The target is a tail protein from a viral metagenome.

Target sequence: MITLAKEKETKKKDEEWDEIDTTPRSMSVGETIEGKFSGTRPGKFGKIFMLDKGDGTVYNIYGGIQFDSVLTQDSVGIRFRIRCLGKEKTSRGMEVWTYKFHKARLTSEQT

Starting binder sequence: DEEDDLSENSPAYKRAMRIFRRIKRRLRRMGLEWLIQPLENQLYYAKSLRAMYEAMKNMAESQGIDFEEVLNE

Computed backbone of the complex, before any changes:
Amino acid sequence: MITLAKEKETKKKDEEWDEIDTTPRSMSVGETIEGKFSGTRPGKFGKIFMLDKGDGTVYNIYGGIQFDSVLTQDSVGIRFRIRCLGKEKTSRGMEVWTYKFHKARLTSEQT
Amino acid sequence: DEEDDLSENSPAYKRAMRIFRRIKRRLRRMGLEWLIQPLENQLYYAKSLRAMYEAMKNMAESQGIDFEEVLNE
Repeated sequence: MITLAKEKETKKKDEEWDEIDTTPRSMSVGETIEGKFSGTRPGKFGKIFMLDKGDGTVYNIYGGIQFDSVLTQDSVGIRFRIRCLGKEKTSRGMEVWTYKFHKARLTSEQT
Repeated sequence: DEEDDLSENSPAYKRAMRIFRRIKRRLRRMGLEWLIQPLENQLYYAKSLRAMYEAMKNMAESQGIDFEEVLNE
């Protein structure tokens, strides 16, 4: 749960600094995110995938097996759309989270 | 290799999955549902029952859940 609503005691004078929210989270079923994949970092509960929204903010997502296979080092800099589809049961009865990935084409559709 | 270690025909694997469901219930009750997906990922990558229990124990203890209590529910 991200709680950016908590009031922080700001520094007195004059520095125009915005706090960057780096709190990692999991995607919710049905959620779609879009951003430029900028790499991964280690987190307390596994690898965190970072997608840059283009406005100085970043998604920080605990990923999974499909993230590991799609968002590789070769994908850094590519813009993705990721939709969380939910859990699917494997042949061992274990549940895995599944996602739909789309990557941006190199077109004049620049943002 | 999966048939020997992590099979649904294995009572030990079934027991581990029951423990996992108890952990999930605790996390939901505590408002920590967002941690369930990372834990599921860790269990998916686990190659042994020992690794599964280690992941569950580490998650439980990191959140103040008494793992022995969970085992005995």

Every structure and binding outcome here is a prediction from a modelled interface, not a measurement.

## Variant 1: E40Q

Q: What is the net effect on predicted binding when the starting design takes E40Q?

A: A net loss, so the starting design stays. E40, on binder helix 2, hydrogen-bonds to target W97 and lies near the like-charged target E95. Glutamine removes that possible repulsion, yet the binder can no longer be placed reliably, which suggests that the carboxylate helps more than it hurts.

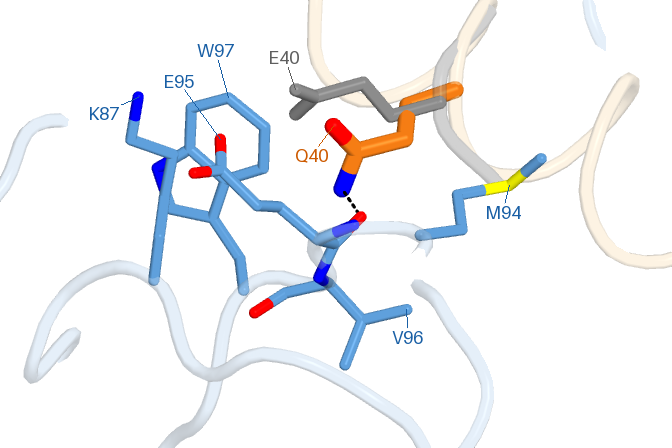
E40Q, with the old side chain in gray, the new one in orange, and target K87, M94, E95, V96 and W97 in blue. These views use one predicted model apiece and draw its polar contacts as dashes; a bond that most other predictions lack is treated as absent in the text.

## Variant 2: N41S

Q: Does N41S reduce the binder's predicted affinity for the target?

A: Yes, it reduces it, and N41 is kept. This helix 2 asparagine hydrogen-bonds to the backbone of G63 in a target loop. Serine is shorter and may not span the gap, though the variant's position is too uncertain to confirm this.

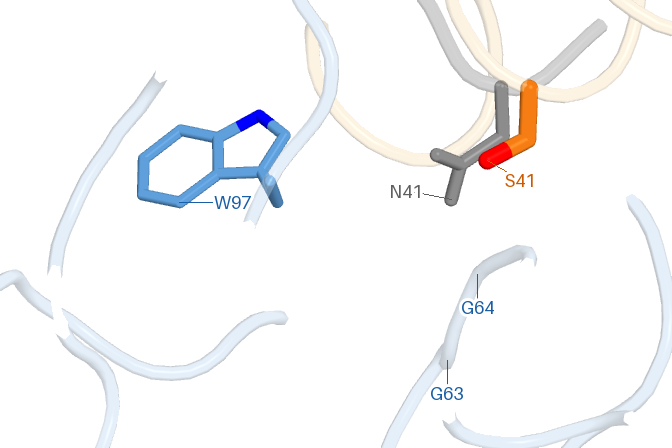
N41S beside target G63, G64 and W97.

## Variant 3: P38L

Q: Does the P38L variant lose predicted affinity?

A: Yes, predicted affinity is lost, so proline stays. Binder P38, on helix 2, rests its compact ring against target Y62. With leucine, no dependable binding arrangement emerges, perhaps because the larger side chain does not fit there.

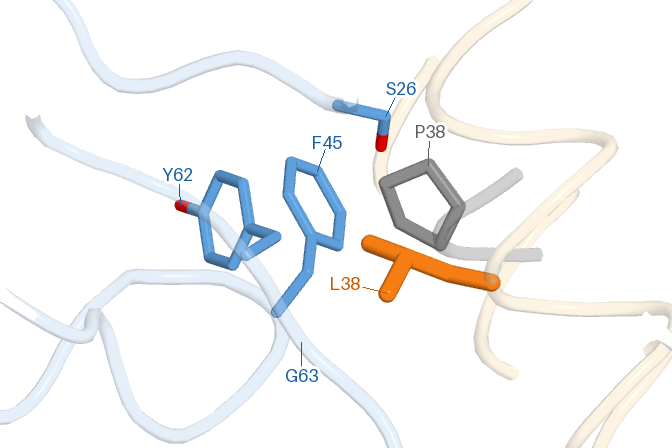
P38L with target S26, F45, Y62 and G63.

## Variant 4: Y45R

Q: Is predicted binding preserved in the Y45R variant?

A: Preserved and improved, making this the best design so far. On binder helix 2, Y45 lies against target I65 and hydrogen-bonds to target D68. Arginine touches both, forms a salt bridge with D68, and hydrogen-bonds to the target backbone at G63 and G64. Its long, positive side chain, rich in hydrogen-bond donors, seems to suit an acid flanked by exposed backbone.

Elsewhere, binder N41 gains contact with target G64, binder Y44 with target R92, and binder N58 with the backbone of target K44. Binder W34 lets go of target S26 and Y62.

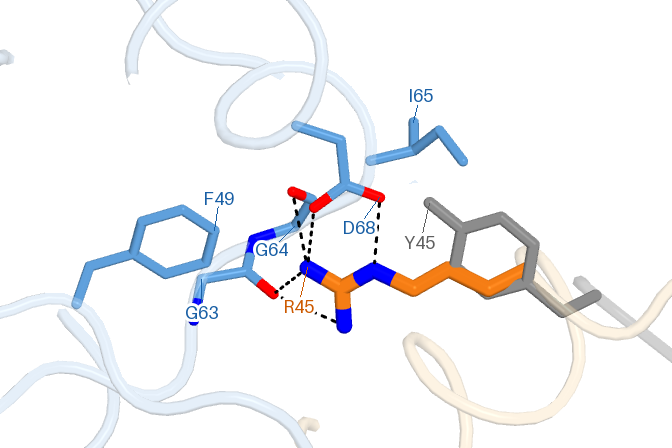
Y45R among target F49, G63, G64, I65 and D68.

## Variant 5: M52D

Q: Does M52D retain, exceed or fall short of the predicted binding of the best design so far?

A: It falls short and is dropped. M52, on binder helix 3, only grazes target M94, so its contacts hardly explain why the variant has no clear placement. A charge in place of methionine may disturb the binder's own packing.

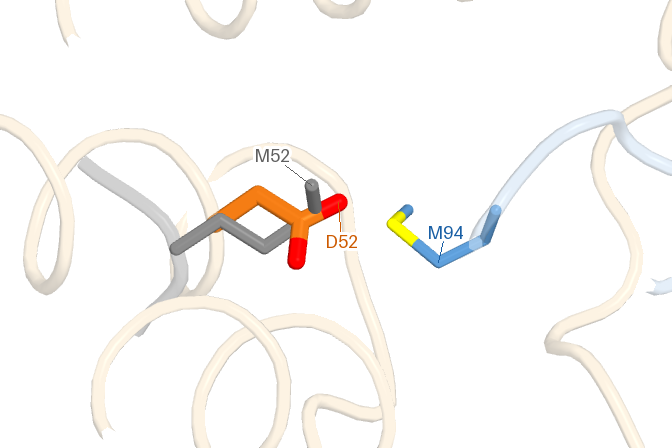
M52D near target M94.

## Variant 6: I23V

Q: What is the net effect on predicted binding when the best design so far takes I23V?

A: No net effect to speak of, and I23 stays. Neither side chain makes lasting contact with the target from this helix 1 position, so trimming one carbon plausibly matters little.

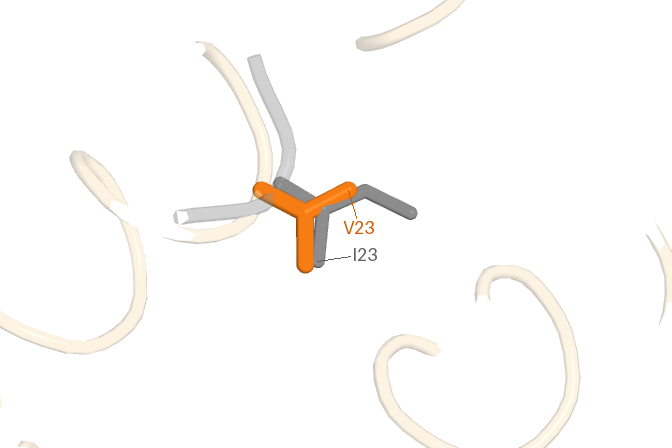
I23V, with no target residue close enough to be drawn.

## Variant 7: Q37V

Q: Does Q37V reduce the binder's computed affinity?

A: Yes, it reduces it, so glutamine remains. Q37, on binder helix 2, sits against target S26 and W97 and hydrogen-bonds to target Y99 and the backbone of target M27. Valine keeps the packing but cannot make those bonds, a likely cause of the loss. Binder R45 also loses its bond to target G63.

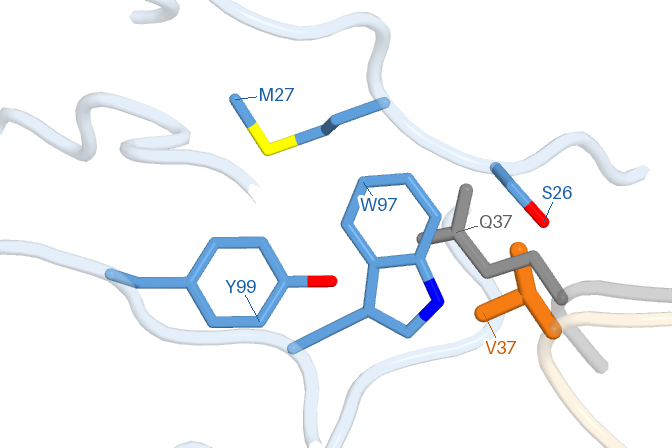
Q37V with target S26, M27, W97 and Y99.

## Variant 8: R45H

Q: Does the R45H variant lose modelled affinity?

A: Yes, a great deal, and arginine is kept. The variant finds no convincing position on the target. Histidine is shorter and mostly uncharged, so it probably cannot reproduce the salt bridge to target D68 while also reaching the target backbone at G63 and G64.

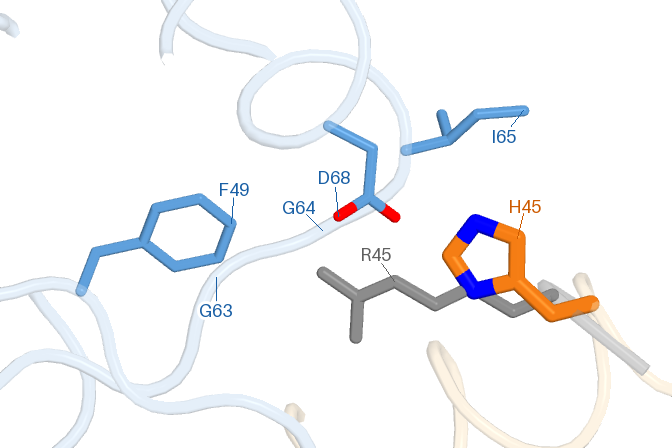
R45H beside target F49, G63, G64, I65 and D68.

## Variant 9: E40W

Q: Is predicted binding preserved in the E40W variant?

A: No, it is sharply reduced, and the substitution is discarded. In the best design so far, binder E40 forms a salt bridge with target K87 as well as its hydrogen bond to target W97. Tryptophan brings bulk without a charge or a comparable acceptor, which may be why no reliable complex is modelled.

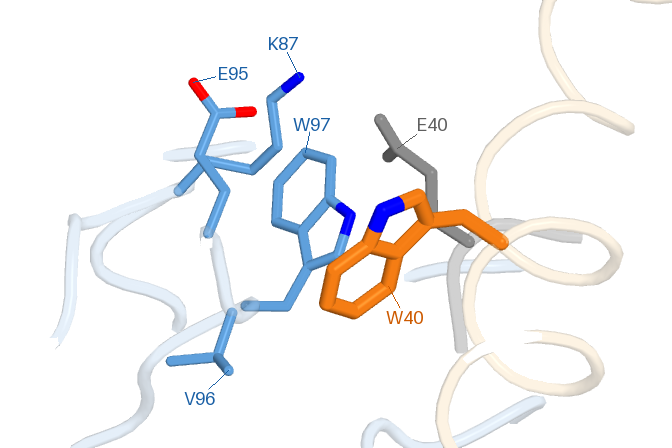
E40W near target K87, E95, V96 and W97.

## Variant 10: N41Y+L43I

Q: Does N41Y+L43I retain, exceed or fall short of the predicted binding of the best design so far?

A: It falls far short, and neither substitution is kept. On helix 2, binder N41 bonds to the target G63 backbone and touches target G64, while binder L43 leans on target M94. The variant's placement is uncertain. Tyrosine may crowd the glycine loop, but its effect cannot be separated from that of isoleucine.

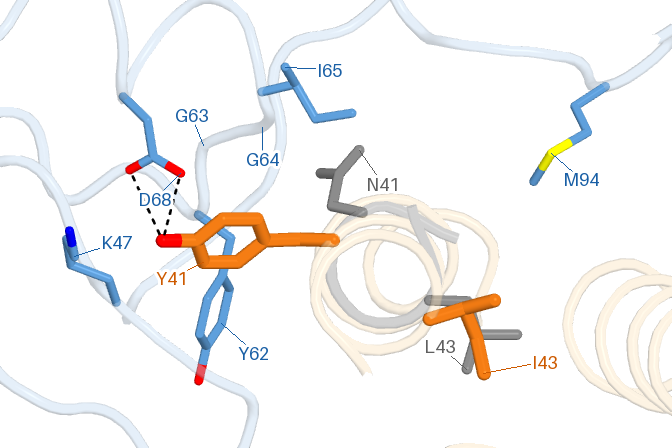
N41Y+L43I with target K47, Y62, G63, G64, I65, D68 and M94.

## Variant 11: P38Y

Q: What is the net effect of P38Y on predicted binding?

A: A large net loss, so P38 stays. Proline's contact with target Y62 gives way to a complex that cannot be modelled with confidence. Leucine and tyrosine both do worse here, suggesting little room for a larger side chain, although proline's effect on backbone shape may also matter.

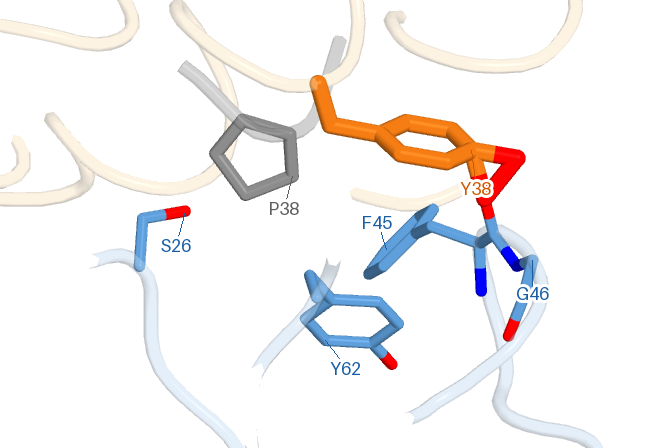
P38Y beside target S26, F45, G46 and Y62.

## Variant 12: Y44L

Q: Does Y44L reduce the binder's predicted affinity?

A: No, it leaves it about as is, and Y44 is retained. This helix 2 tyrosine contacts target I65, T90, R92, M94 and V96. Leucine keeps only the hydrophobic I65, M94 and V96, so covering that patch appears to be the position's main job. The salt bridge from binder E40 to target K87 also disappears, without evident cost.

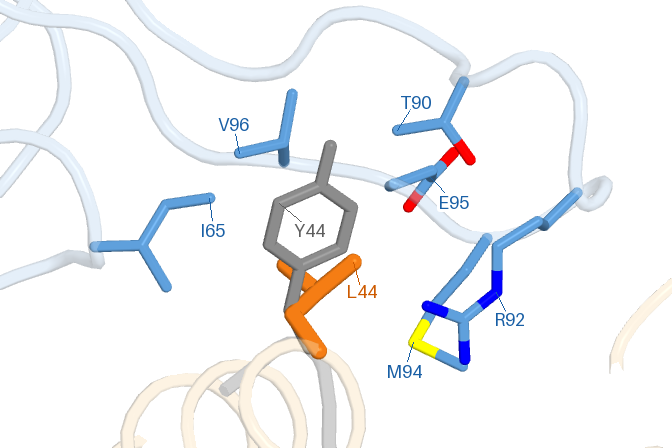
Y44L among target I65, T90, R92, M94, E95 and V96.

## Variant 13: Q37Y

Q: Does the Q37Y variant lose computed affinity?

A: Yes, computed affinity is lost, and Q37 stays. Tyrosine keeps the contacts with target S26 and W97 and even the hydrogen bond to target Y99, but not the one to the target M27 backbone. Valine lacks that bond too, pointing to it as glutamine's advantage. Both variants also part binder Y44 from target R92, though Y44L tolerates that loss.

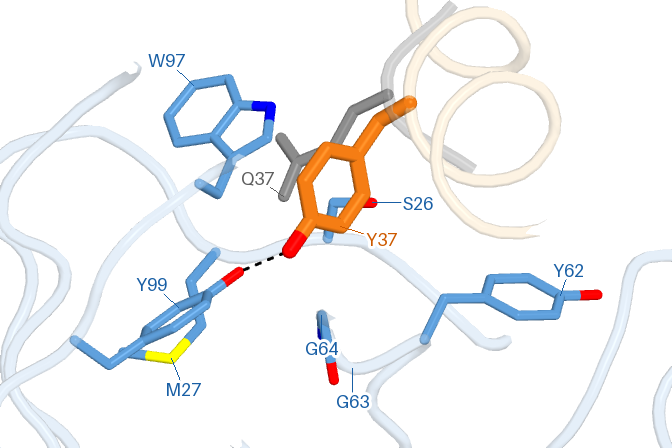
Q37Y with target S26, M27, Y62, G63, G64, W97 and Y99.

## Variant 14: R45Q

Q: Is modelled binding preserved in the R45Q variant?

A: No, it is reduced, so R45 remains. Glutamine only brushes target G64, I65 and D68, with neither arginine's salt bridge nor its backbone hydrogen bonds. Taken with tyrosine and histidine, this suggests that polarity alone cannot match arginine's reach and charge.

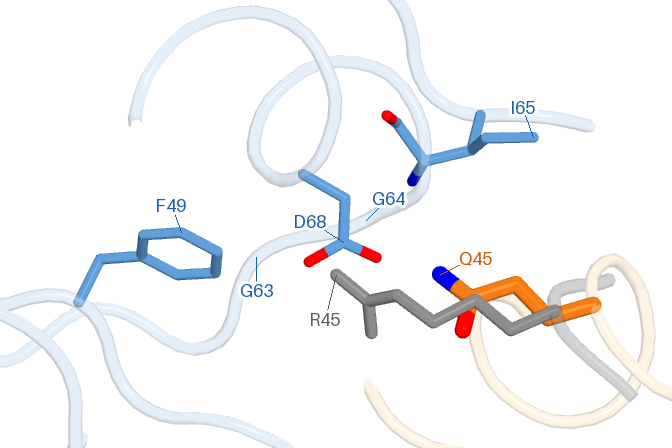
R45Q near target F49, G63, G64, I65 and D68.

## Variant 15: Y13F+F20A

Q: Does Y13F+F20A retain, exceed or fall short of the predicted binding of the best design so far?

A: It exceeds it, and both helix 1 substitutions are carried forward with Y45R. Binder Y13 hydrogen-bonds to the backbone of target R92, whereas F13 lies against target R92 and M94. Binder position 20 has no regular target contact before or after. Meanwhile, binder E8 gains contact with target R92, binder Y44 loses it, and binder L43 leaves target M94.

The nonpolar ring may suit this target surface, or alanine may let the helices settle differently. Neither substitution is tested alone, so neither can take the credit.

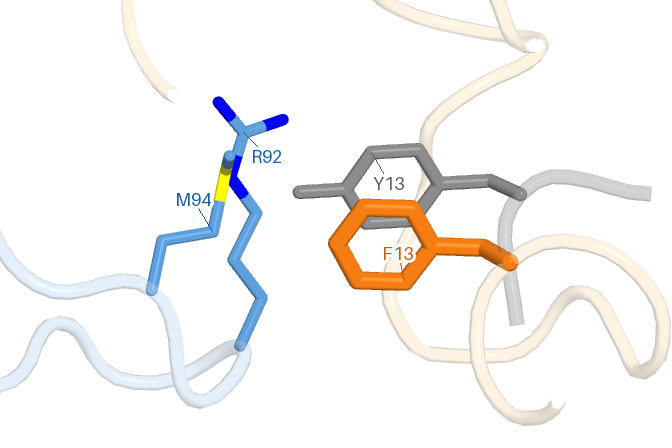
Y13F beside target R92 and M94.

## Variant 16: L6M

Q: What is the net effect on predicted binding when the best design so far takes L6M?

A: A net gain, and L6M is carried forward. In a loop near the binder's N-terminus, L6 only skims target R92, while M6 hydrogen-bonds to it through the binder's backbone. Since the bond does not use methionine's side chain, the benefit may be indirect, with the unbranched residue letting the loop sit closer.

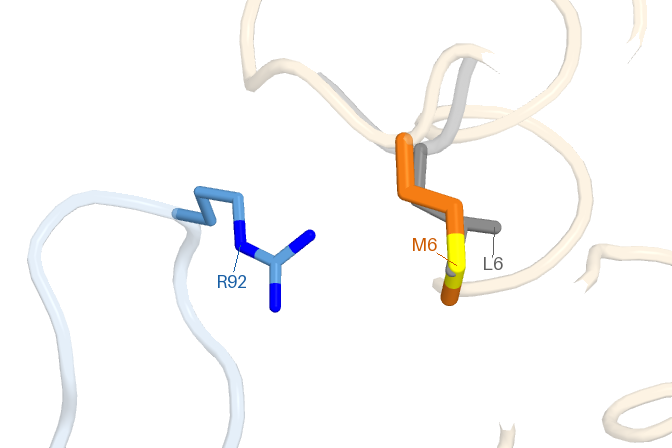
L6M next to target R92.

## Variant 17: Q63W

Q: Does Q63W reduce the binder's expected affinity?

A: Yes, it reduces it greatly, and Q63 is kept. On binder helix 3, glutamine scarcely reaches target F45, whereas tryptophan presses against it. However, binder P38 loses target Y62, and binder N41 and N58 lose their bonds to the target backbone at G63 and K44, respectively. The large ring seems to gain its contact by displacing more valuable ones.

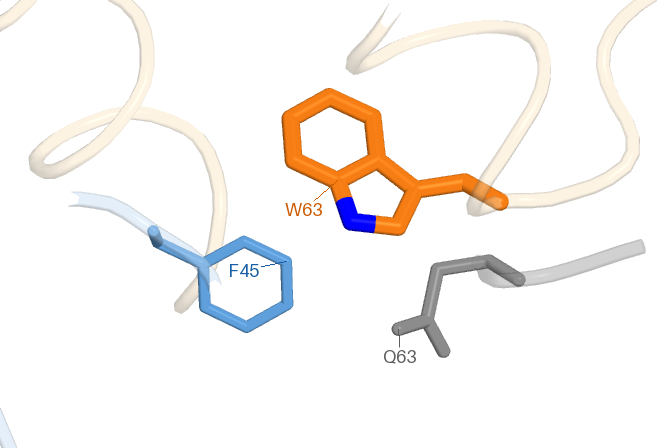
Q63W with target F45.

## Variant 18: E40R

Q: Does the E40R variant lose predicted affinity?

A: Yes, much is lost, and E40 stays. Glutamate touches target K87 and E95, pairs with the charge of K87 and accepts a hydrogen bond from target W97. Arginine might seem a partner for E95, but it yields no trustworthy placement. It may repel K87 and, like glutamine and tryptophan, lacks the carboxylate this site appears to prefer.

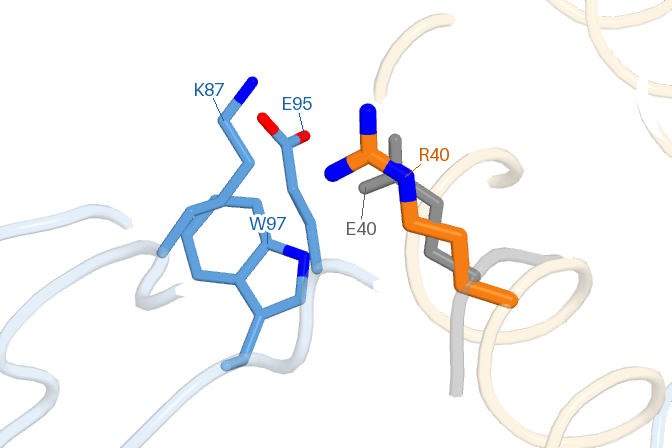
E40R beside target K87, E95 and W97.

## The final design

The best design overall carries L6M+Y13F+F20A+Y45R. It is predicted to bind far better than the starting design, and its interface is modelled with confidence.

Final binder sequence: DEEDDMSENSPAFKRAMRIARRIKRRLRRMGLEWLIQPLENQLYRAKSLRAMYEAMKNMAESQGIDFEEVLNE

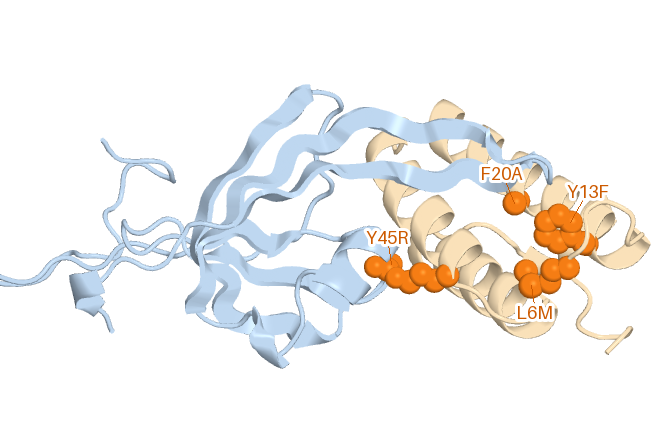
The whole final complex, with the target in pale blue, the binder in pale orange, and side chains that differ from the start as orange spheres.

## What this target wants from a binder

The predictions favor an interface carried by binder helix 2, with closely matched polar side chains. Arginine at position 45 pairs with target D68 and reaches the target backbone at G63 and G64, while asparagine at 41 bonds to the same loop. Glutamine at 37 links target Y99 and the M27 backbone. Glutamate at 40 engages target W97 and K87, and outperforms every replacement tried despite the nearby target E95.

For packing, the predictions favor compact proline at binder position 38 against target Y62, and either tyrosine or leucine at 44 over target I65, M94 and V96. Outside helix 2, they favor methionine at binder position 6, near target R92, and phenylalanine at 13 together with alanine at 20.

They disfavor bulk at binder positions 38 and 63, removing or reversing the charge at 40, shortening the side chains at 41 and 45, giving up the bond from 37 to the target backbone, and aspartate at 52. Above all, they warn against adding a contact at the expense of the existing hydrogen bonds to the target's backbone.